User: A tryptophan flanked by tyrosines marks this site on a fungal cytochrome b5 heme-binding domain-containing protein. How does the starting minibinder meet it?

Target: MMEPTTKPTHPPKDDPISVDDLKQFDGSDESKPVYVAVKGDIFDVSPKREMYAPGKGYHIFAGKDGSRGLGMSSLKPEDAVSDYSTLDDKQLKVLNDWHAYYTKRYNIVGKVVQS

Starting binder: SRLYIIKLILLKQILPILMHDFDSDNEPFADLVDEIMLIIMEFNSDMSNAKSDEEIEKVIEQFNKDADKMFEKVVKVFKQLQ

This is the structural model for those sequences.
Amino acid sequence: MMEPTTKPTHPPKDDPISVDDLKQFDGSDESKPVYVAVKGDIFDVSPKREMYAPGKGYHIFAGKDGSRGLGMSSLKPEDAVSDYSTLDDKQLKVLNDWHAYYTKRYNIVGKVVQS
Amino acid sequence: SRLYIIKLILLKQILPILMHDFDSDNEPFADLVDEIMLIIMEFNSDMSNAKSDEEIEKVIEQFNKDADKMFEKVVKVFKQLQ
């Protein structure tokens, strides 16, 4: 009938996490959570770790803010960067849809800050 | 040989509907969103990397298989909601 769901278990947190510190949460260390940053908000995607693990399709976004690539629907490494100012209106809508979707599904554990 | 274009368009139209209608009681929608977007992103990447007609044909063949399985899954999920 009803199936288990992925959803936030606490309100959004705003702890600052540097770009360099974020890199350690890329799914390569099974003792650590997996984080993906979208528009500067850091999401704990650990409940779906299998999608972000090394060699898996979304891994390019793990441990970083790859917002441009999400807006572009691109898995290219050069597009997995935080500066999304180059997106057109349609691509920005895609990025915002991702952000809203992640917000409904995962905990926000902090905000990306430049190191 | 161009039927995959129609399938790609349909997946791109389904995706925002699922993303906007998602809530905590619809985990199967969340799985569909993740899988549909990955099919689209992998197709984009594989097509941009293909260097020969043979590689292009293999990318299209794989996409057609993935899209067909996804359409079946979408139908099954929506039947569960009736």

Model: Every structure and outcome here is computed, and none is measured. That tryptophan, target W98, touches binder M19 in helix 1 and M37 and M41 in helix 2. Helix 2 also runs past target Y58 and Y101, and its acidic residues pair with target K48 and R105. Each round alters the parent sequence, meaning the best design so far.

User: What do the binder substitutions P28D and S48G do?

Model: They are expected to leave affinity about the same, so neither is kept. In helix 2, position 28 has no lasting target contact as either residue, and glycine removes only a faint touch between S48 and target K76.

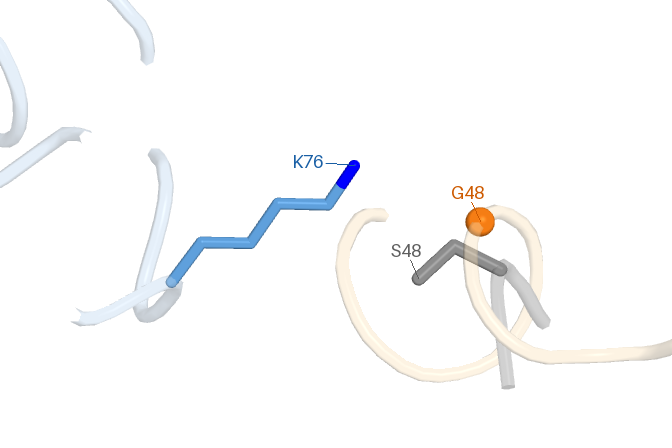
S48G beside target K76, with the old side chain gray, the new one orange and target residues blue. Each close-up shows one of several predicted models, with close polar atoms joined by dashes; the text counts only contacts that most of the models share.

User: And F22D with P28V?

Model: Predicted affinity hardly moves, and the parent sequence stays. Loop residue F22 lies against target Y101, K104 and R105, contacts that aspartate gives up, while V28 only grazes target E3. A new salt bridge from binder D25 to target K7 may compensate, or F22 may contribute little.

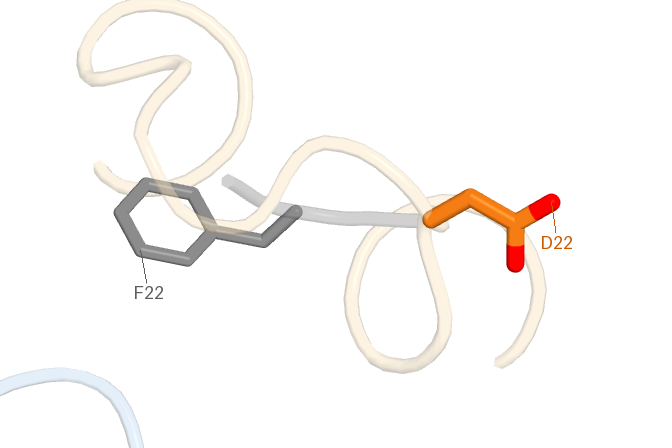
F22D, with the old binder laid onto the new pose and no target residue close enough to draw.

User: What about E27H and E42I in helix 2?

Model: No real change in affinity is expected, so both are set aside. Histidine loses E27's hydrogen bond to target T6 and its salt bridges with K48 and R105, which suggests these are dispensable here. Position 42 remains at the fringe, near target L75.

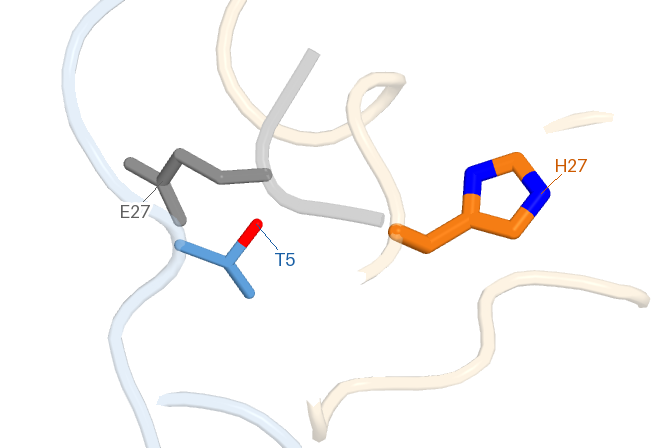
E27H near target T5, with the old binder laid onto the new pose.

User: How do D31L and D34G fare?

Model: This pair is expected to reduce affinity greatly and is dropped. In the parent's helix 2, D31 pairs with target K48, while D34 hydrogen-bonds with target Y58 and Y101 and pairs with R105. The variant cannot be placed reliably on the target, plausibly because neither new side chain can support that polar network.

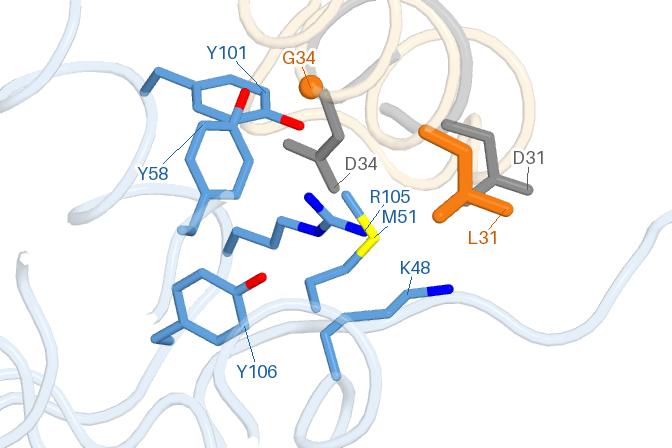
D34G and D31L laid onto the earlier design's pose, with target K48, Y58, Y101 and R105.

User: What happens with M19I and L81H?

Model: They are expected to enhance affinity, and both enter the parent sequence. I19 keeps methionine's contacts with target D97 and Y101, loses W98 and adds a backbone hydrogen bond with K104. Binder D34 also settles against Y101. Position 81, in helix 3, has no stable target contact before or after, so the compact isoleucine is the likelier cause, though it is not tested alone.

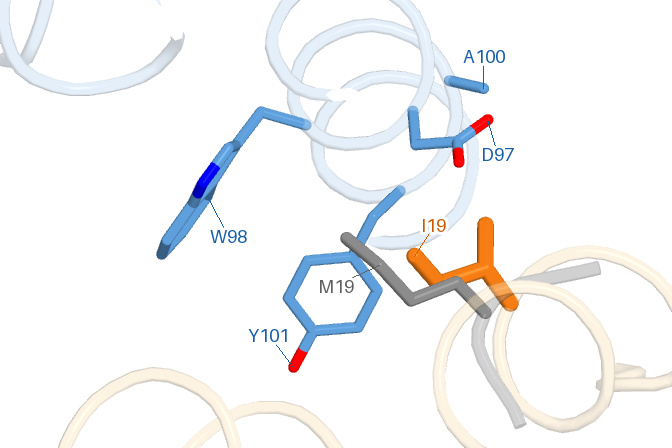
M19I with target D97, W98, A100 and Y101.

User: And S24V with S45T?

Model: These too are expected to enhance affinity, and both are carried forward. In the loop, S24 rests on target K7, whereas valine lies against Y101 and K104. In helix 2, S45 only skims target L75, whereas threonine presses against it and hydrogen-bonds to its backbone. Each adds a little nonpolar surface, and either could account for the gain.

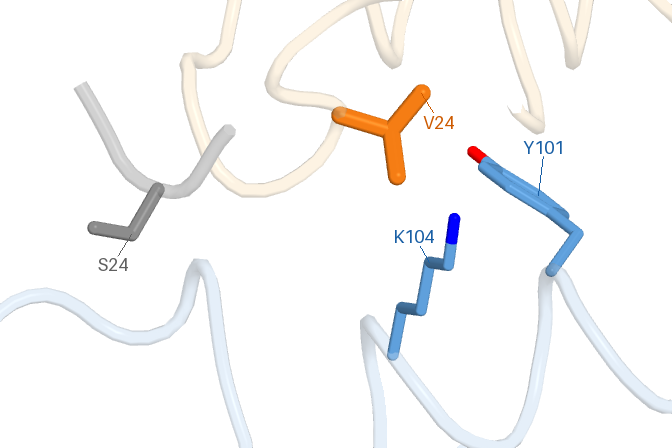
S24V with target Y101 and K104, the old binder laid onto the new pose.

User: What follows from H20M and M41L?

Model: A reduction in affinity is expected, so the parent sequence stands. H20, in helix 1, hydrogen-bonds to target D97, and methionine loses that bond. M41 fills a pocket lined by target Y58, F61, L70, S73, S74, L75 and W98, where the shorter leucine misses F61, L70 and S74. Both losses may matter.

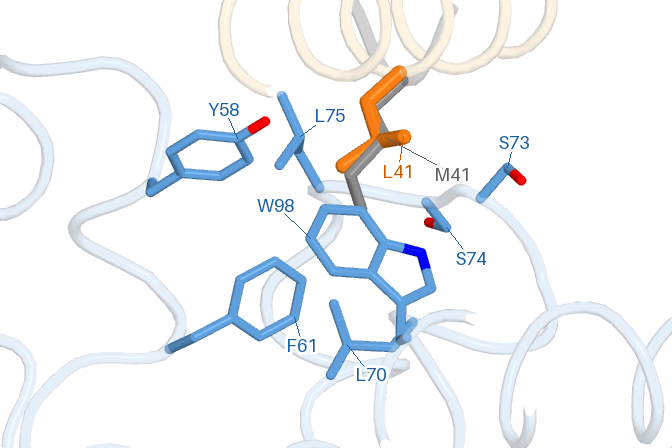
M41L among target Y58, F61, L70, L75 and W98.

User: What about L38R with M41Q?

Model: They are expected to reduce affinity sharply and are discarded. L38, in helix 2, covers target G57 and Y58, but arginine only brushes M51 and G57. Q41 sits outside the pocket, by target K56 and G57, and the binder shifts. Polar side chains probably suit this largely hydrophobic patch poorly.

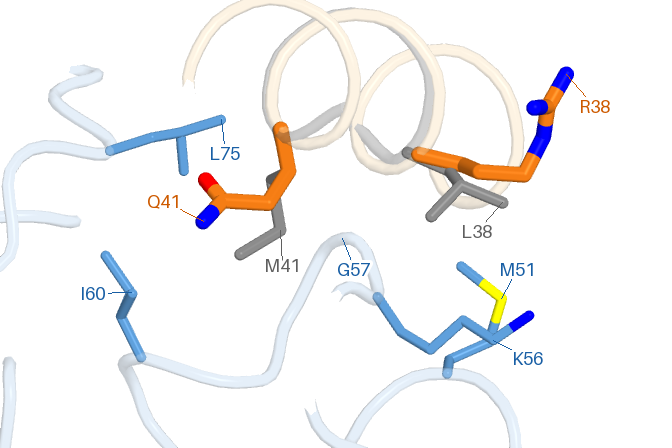
M41Q and L38R with target M51, K56 and G57, the old binder laid onto the new pose.

User: How about I5E and I17V?

Model: Affinity is predicted to hold level, and neither is adopted. Both helix 1 positions lack lasting contact with the target, before and after.

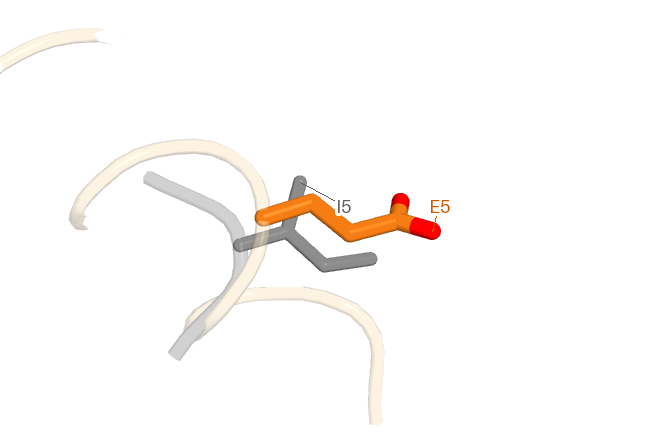
I5E, with no target residue close enough to draw.

User: What does a round with M37L and M41V give?

Model: A large reduction in affinity is expected, so both methionines stay. L37 still meets target W98 and adds Y101, but V41 retains only target S73 and L75, losing the pocket's aromatic residues. Valine's short reach is the likelier problem.

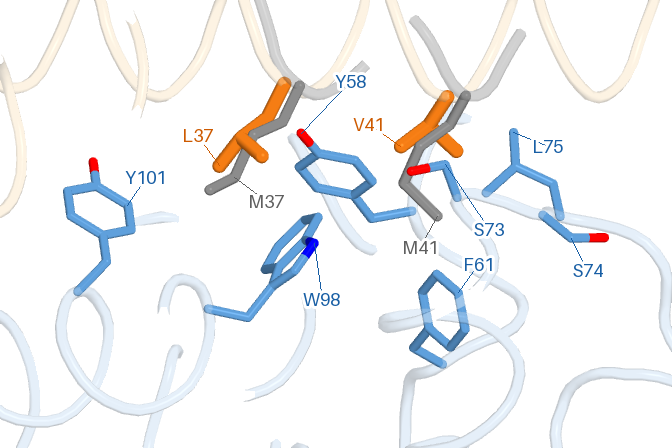
M41V and M37L with target Y58, F61, S73, L75, W98 and Y101.

User: And I19W with E27Q?

Model: Together they are expected to reduce affinity greatly, and neither is kept. W19 reaches target W98 but loses the backbone hydrogen bond with K104. Q27 trades a salt bridge with target K48 for a hydrogen bond to T6. Binder H20, V24 and D25 also lose contacts, so the bulky indole may unsettle the end of helix 1 and the loop.

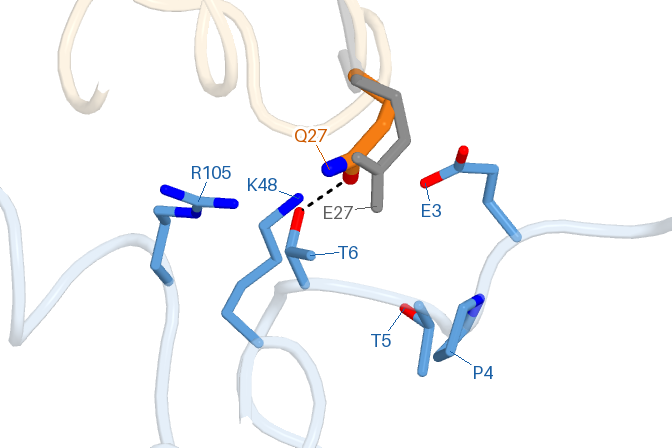
E27Q with target T6, K48 and R105.

User: What do P16I and E27D do?

Model: They are expected to reduce affinity and are left out. P16, in helix 1, lightly touches target K93 and D97, which isoleucine does not, and binder I19 slips off D97. D27 loses target K48 but bonds with T6 and R105. With gains as well as losses, the contacts do not clearly explain the decline.

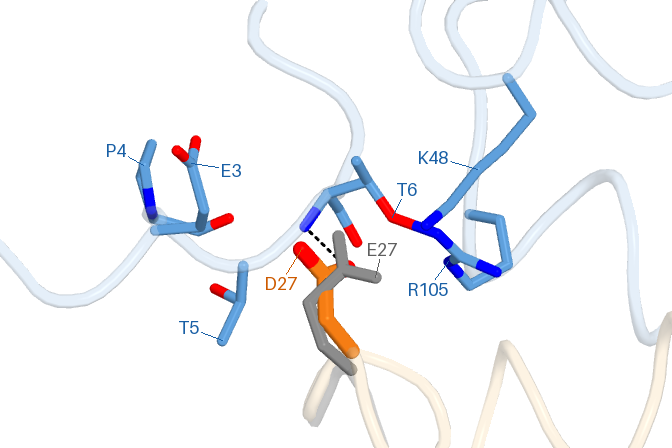
E27D with target T5, T6, K48 and R105.

User: How do H20R and M37Y fare?

Model: Reduced affinity is expected, leaving the parent sequence in place. Arginine loses histidine's hydrogen bond to target D97, despite its complementary charge. Y37 leans on target W98 as methionine does, but binder I19 loses target D97, and V24 loses Y101 and K104. Either larger side chain could be disturbing the fit.

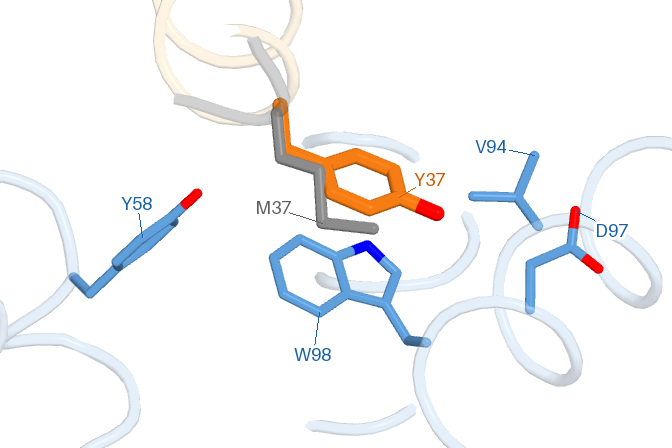
M37Y with target Y58, V94, D97 and W98.

User: What if H20R comes with E27V instead?

Model: That is also expected to reduce affinity and is dropped. The bond to target D97 goes again, as do the same I19 and V24 contacts, and valine cannot pair with target K48. The repeated pattern points toward H20R without isolating it.

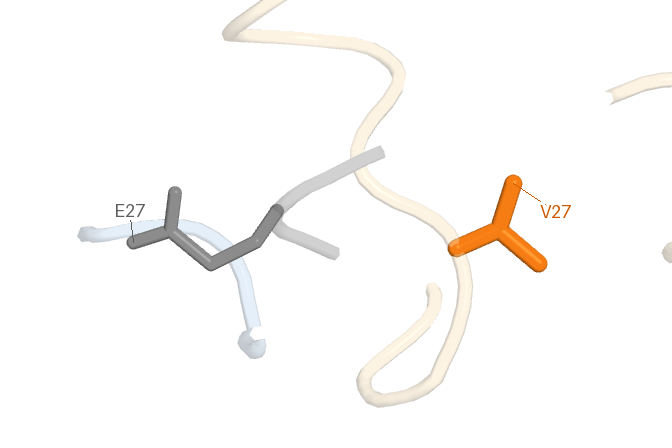
E27V, with the old binder laid onto the new pose and no target residue near enough to show.

User: What about L38I and T45V?

Model: Expected affinity falls steeply, so neither is retained. I38 still touches target G57 and Y58 but loses the backbone hydrogen bond with Y58. V45 stays against target L75 but lacks the hydroxyl that bonds to its backbone, and binder M41 loses target S74. These conservative swaps suggest that hydrogen bonding around the pocket matters alongside hydrophobic contact.

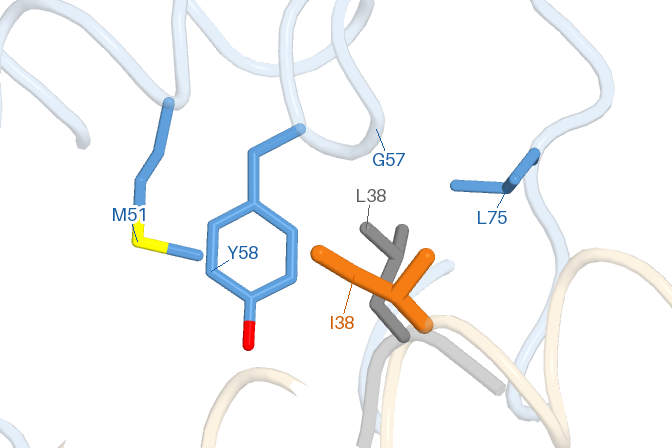
L38I with target M51, G57, Y58 and L75.

User: And V33Y with M41Y?

Model: The pair is expected to reduce affinity severely and is discarded. In helix 2, Y33 adds target W98 to valine's contact with Y101. Y41 hydrogen-bonds to target W98 and the L70 backbone but loses Y58, F61 and S74, while binder I19 and H20 lose their hydrogen bonds. The rings may be too large for both helices to seat well.

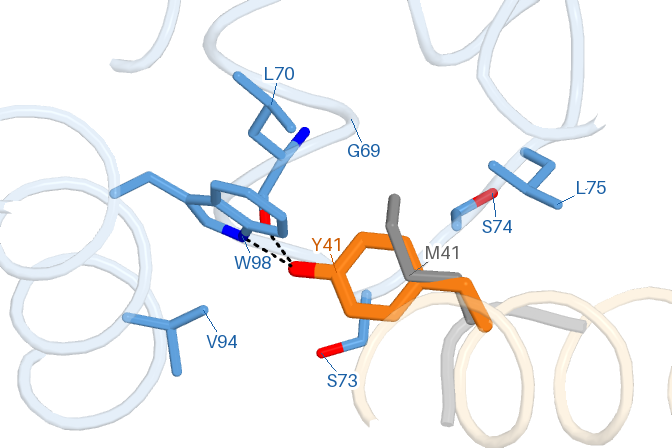
M41Y with target L70, S73, L75 and W98.

User: What comes of A30L and N49M in helix 2?

Model: Affinity is expected to stay much the same, and so the parent sequence is unchanged. L30 keeps alanine's contacts with target Y101 and R105 and adds K104, while position 49 still only grazes target K76. Gains and losses around the binder's loop, including the loss of E27's salt bridge, may cancel out.

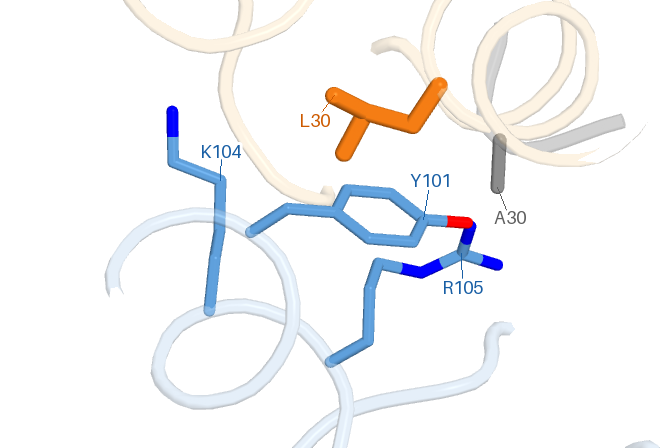
A30L with target Y101, K104 and R105.

User: How about D31Q and L38Y?

Model: The predicted effect on affinity is neutral, and neither is taken up. Q31 gives up the salt bridge with target K48. Y38 preserves leucine's contacts, including the backbone hydrogen bond with target Y58, and adds L75. Unless these effects offset each other, D31 is dispensable, which would implicate D34G in the earlier round with D31L.

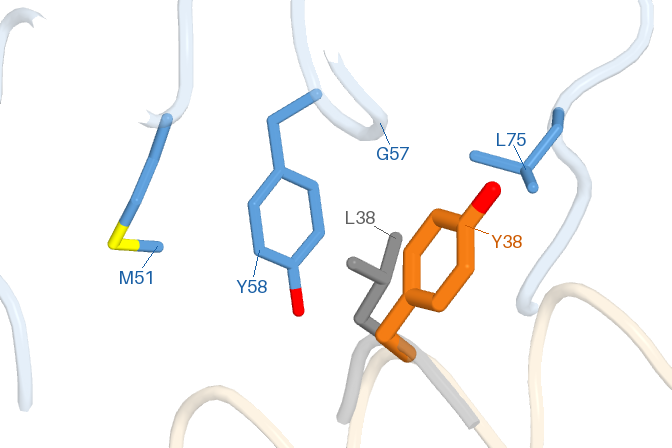
L38Y with target M51, G57, Y58 and L75.

User: What do K12E and D25T do?

Model: They are expected to enhance affinity, and both join the parent sequence. In helix 1, K12 has no lasting target contact, but glutamate reverses the charge and pairs with target K90. In the loop, T25 keeps aspartate's contact with target K7 and adds a backbone-to-backbone hydrogen bond with T6. Binder E27 also bonds to the T6 backbone, and D34 pairs with target K48. Either substitution may be responsible.

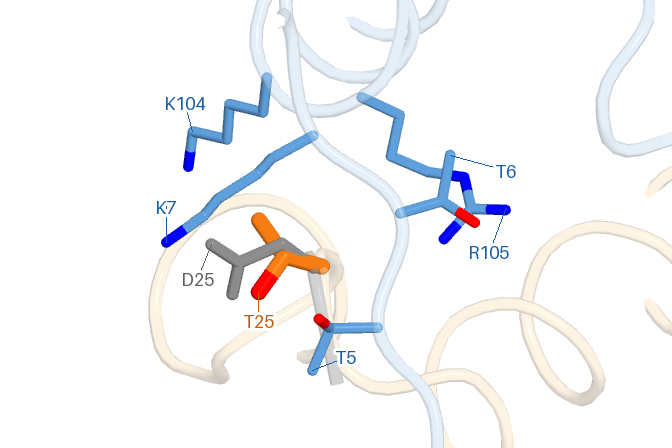
D25T with target T5, T6, K7, K104 and R105.

User: Which design is best overall?

Model: The one carrying K12E, M19I, S24V, D25T, S45T and L81H. Together these are expected to enhance affinity greatly over the start, and the interface is predicted with confidence.

Final binder: SRLYIIKLILLEQILPILIHDFDVTNEPFADLVDEIMLIIMEFNTDMSNAKSDEEIEKVIEQFNKDADKMFEKVVKVFKQHQ

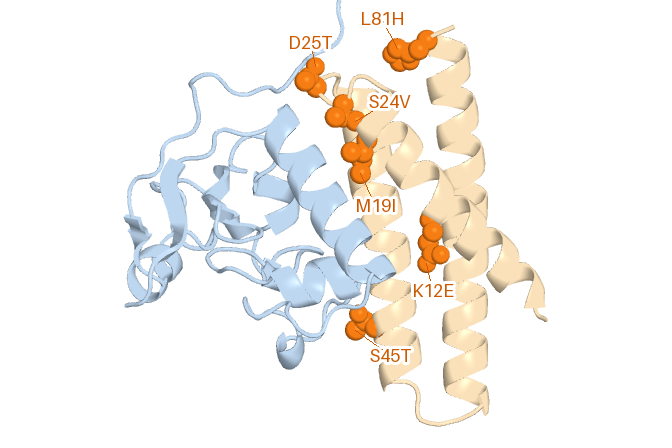
The final complex, with the target pale blue, the binder pale orange and side chains that differ from the start as orange spheres.

User: What does this target want from a binder?

Model: The predictions favor a helix that places a long, flexible, nonpolar side chain, M41, among target Y58, F61, L70 and W98. Around it they favor M37 against W98, leucine or tyrosine at 38 with the backbone bond to Y58 intact, a threonine hydroxyl at 45 for the L75 backbone, and acidic D34 near Y101 and K48.

Beyond that helix, they favor compact hydrophobic residues at binder positions 19 and 24 against target Y101, histidine at 20 for D97, an acid at 12 for K90, and threonine at 25 beside T6 and K7. Binder positions 22, 28 and 31 appear more forgiving. Because the substitutions come in pairs, these individual preferences are inferences.

The predictions argue against shorter, polar or aromatic replacements for M41, bulky rings at 19 or 37, and losing the hydrogen bonds made at 20, 34, 38 and 45.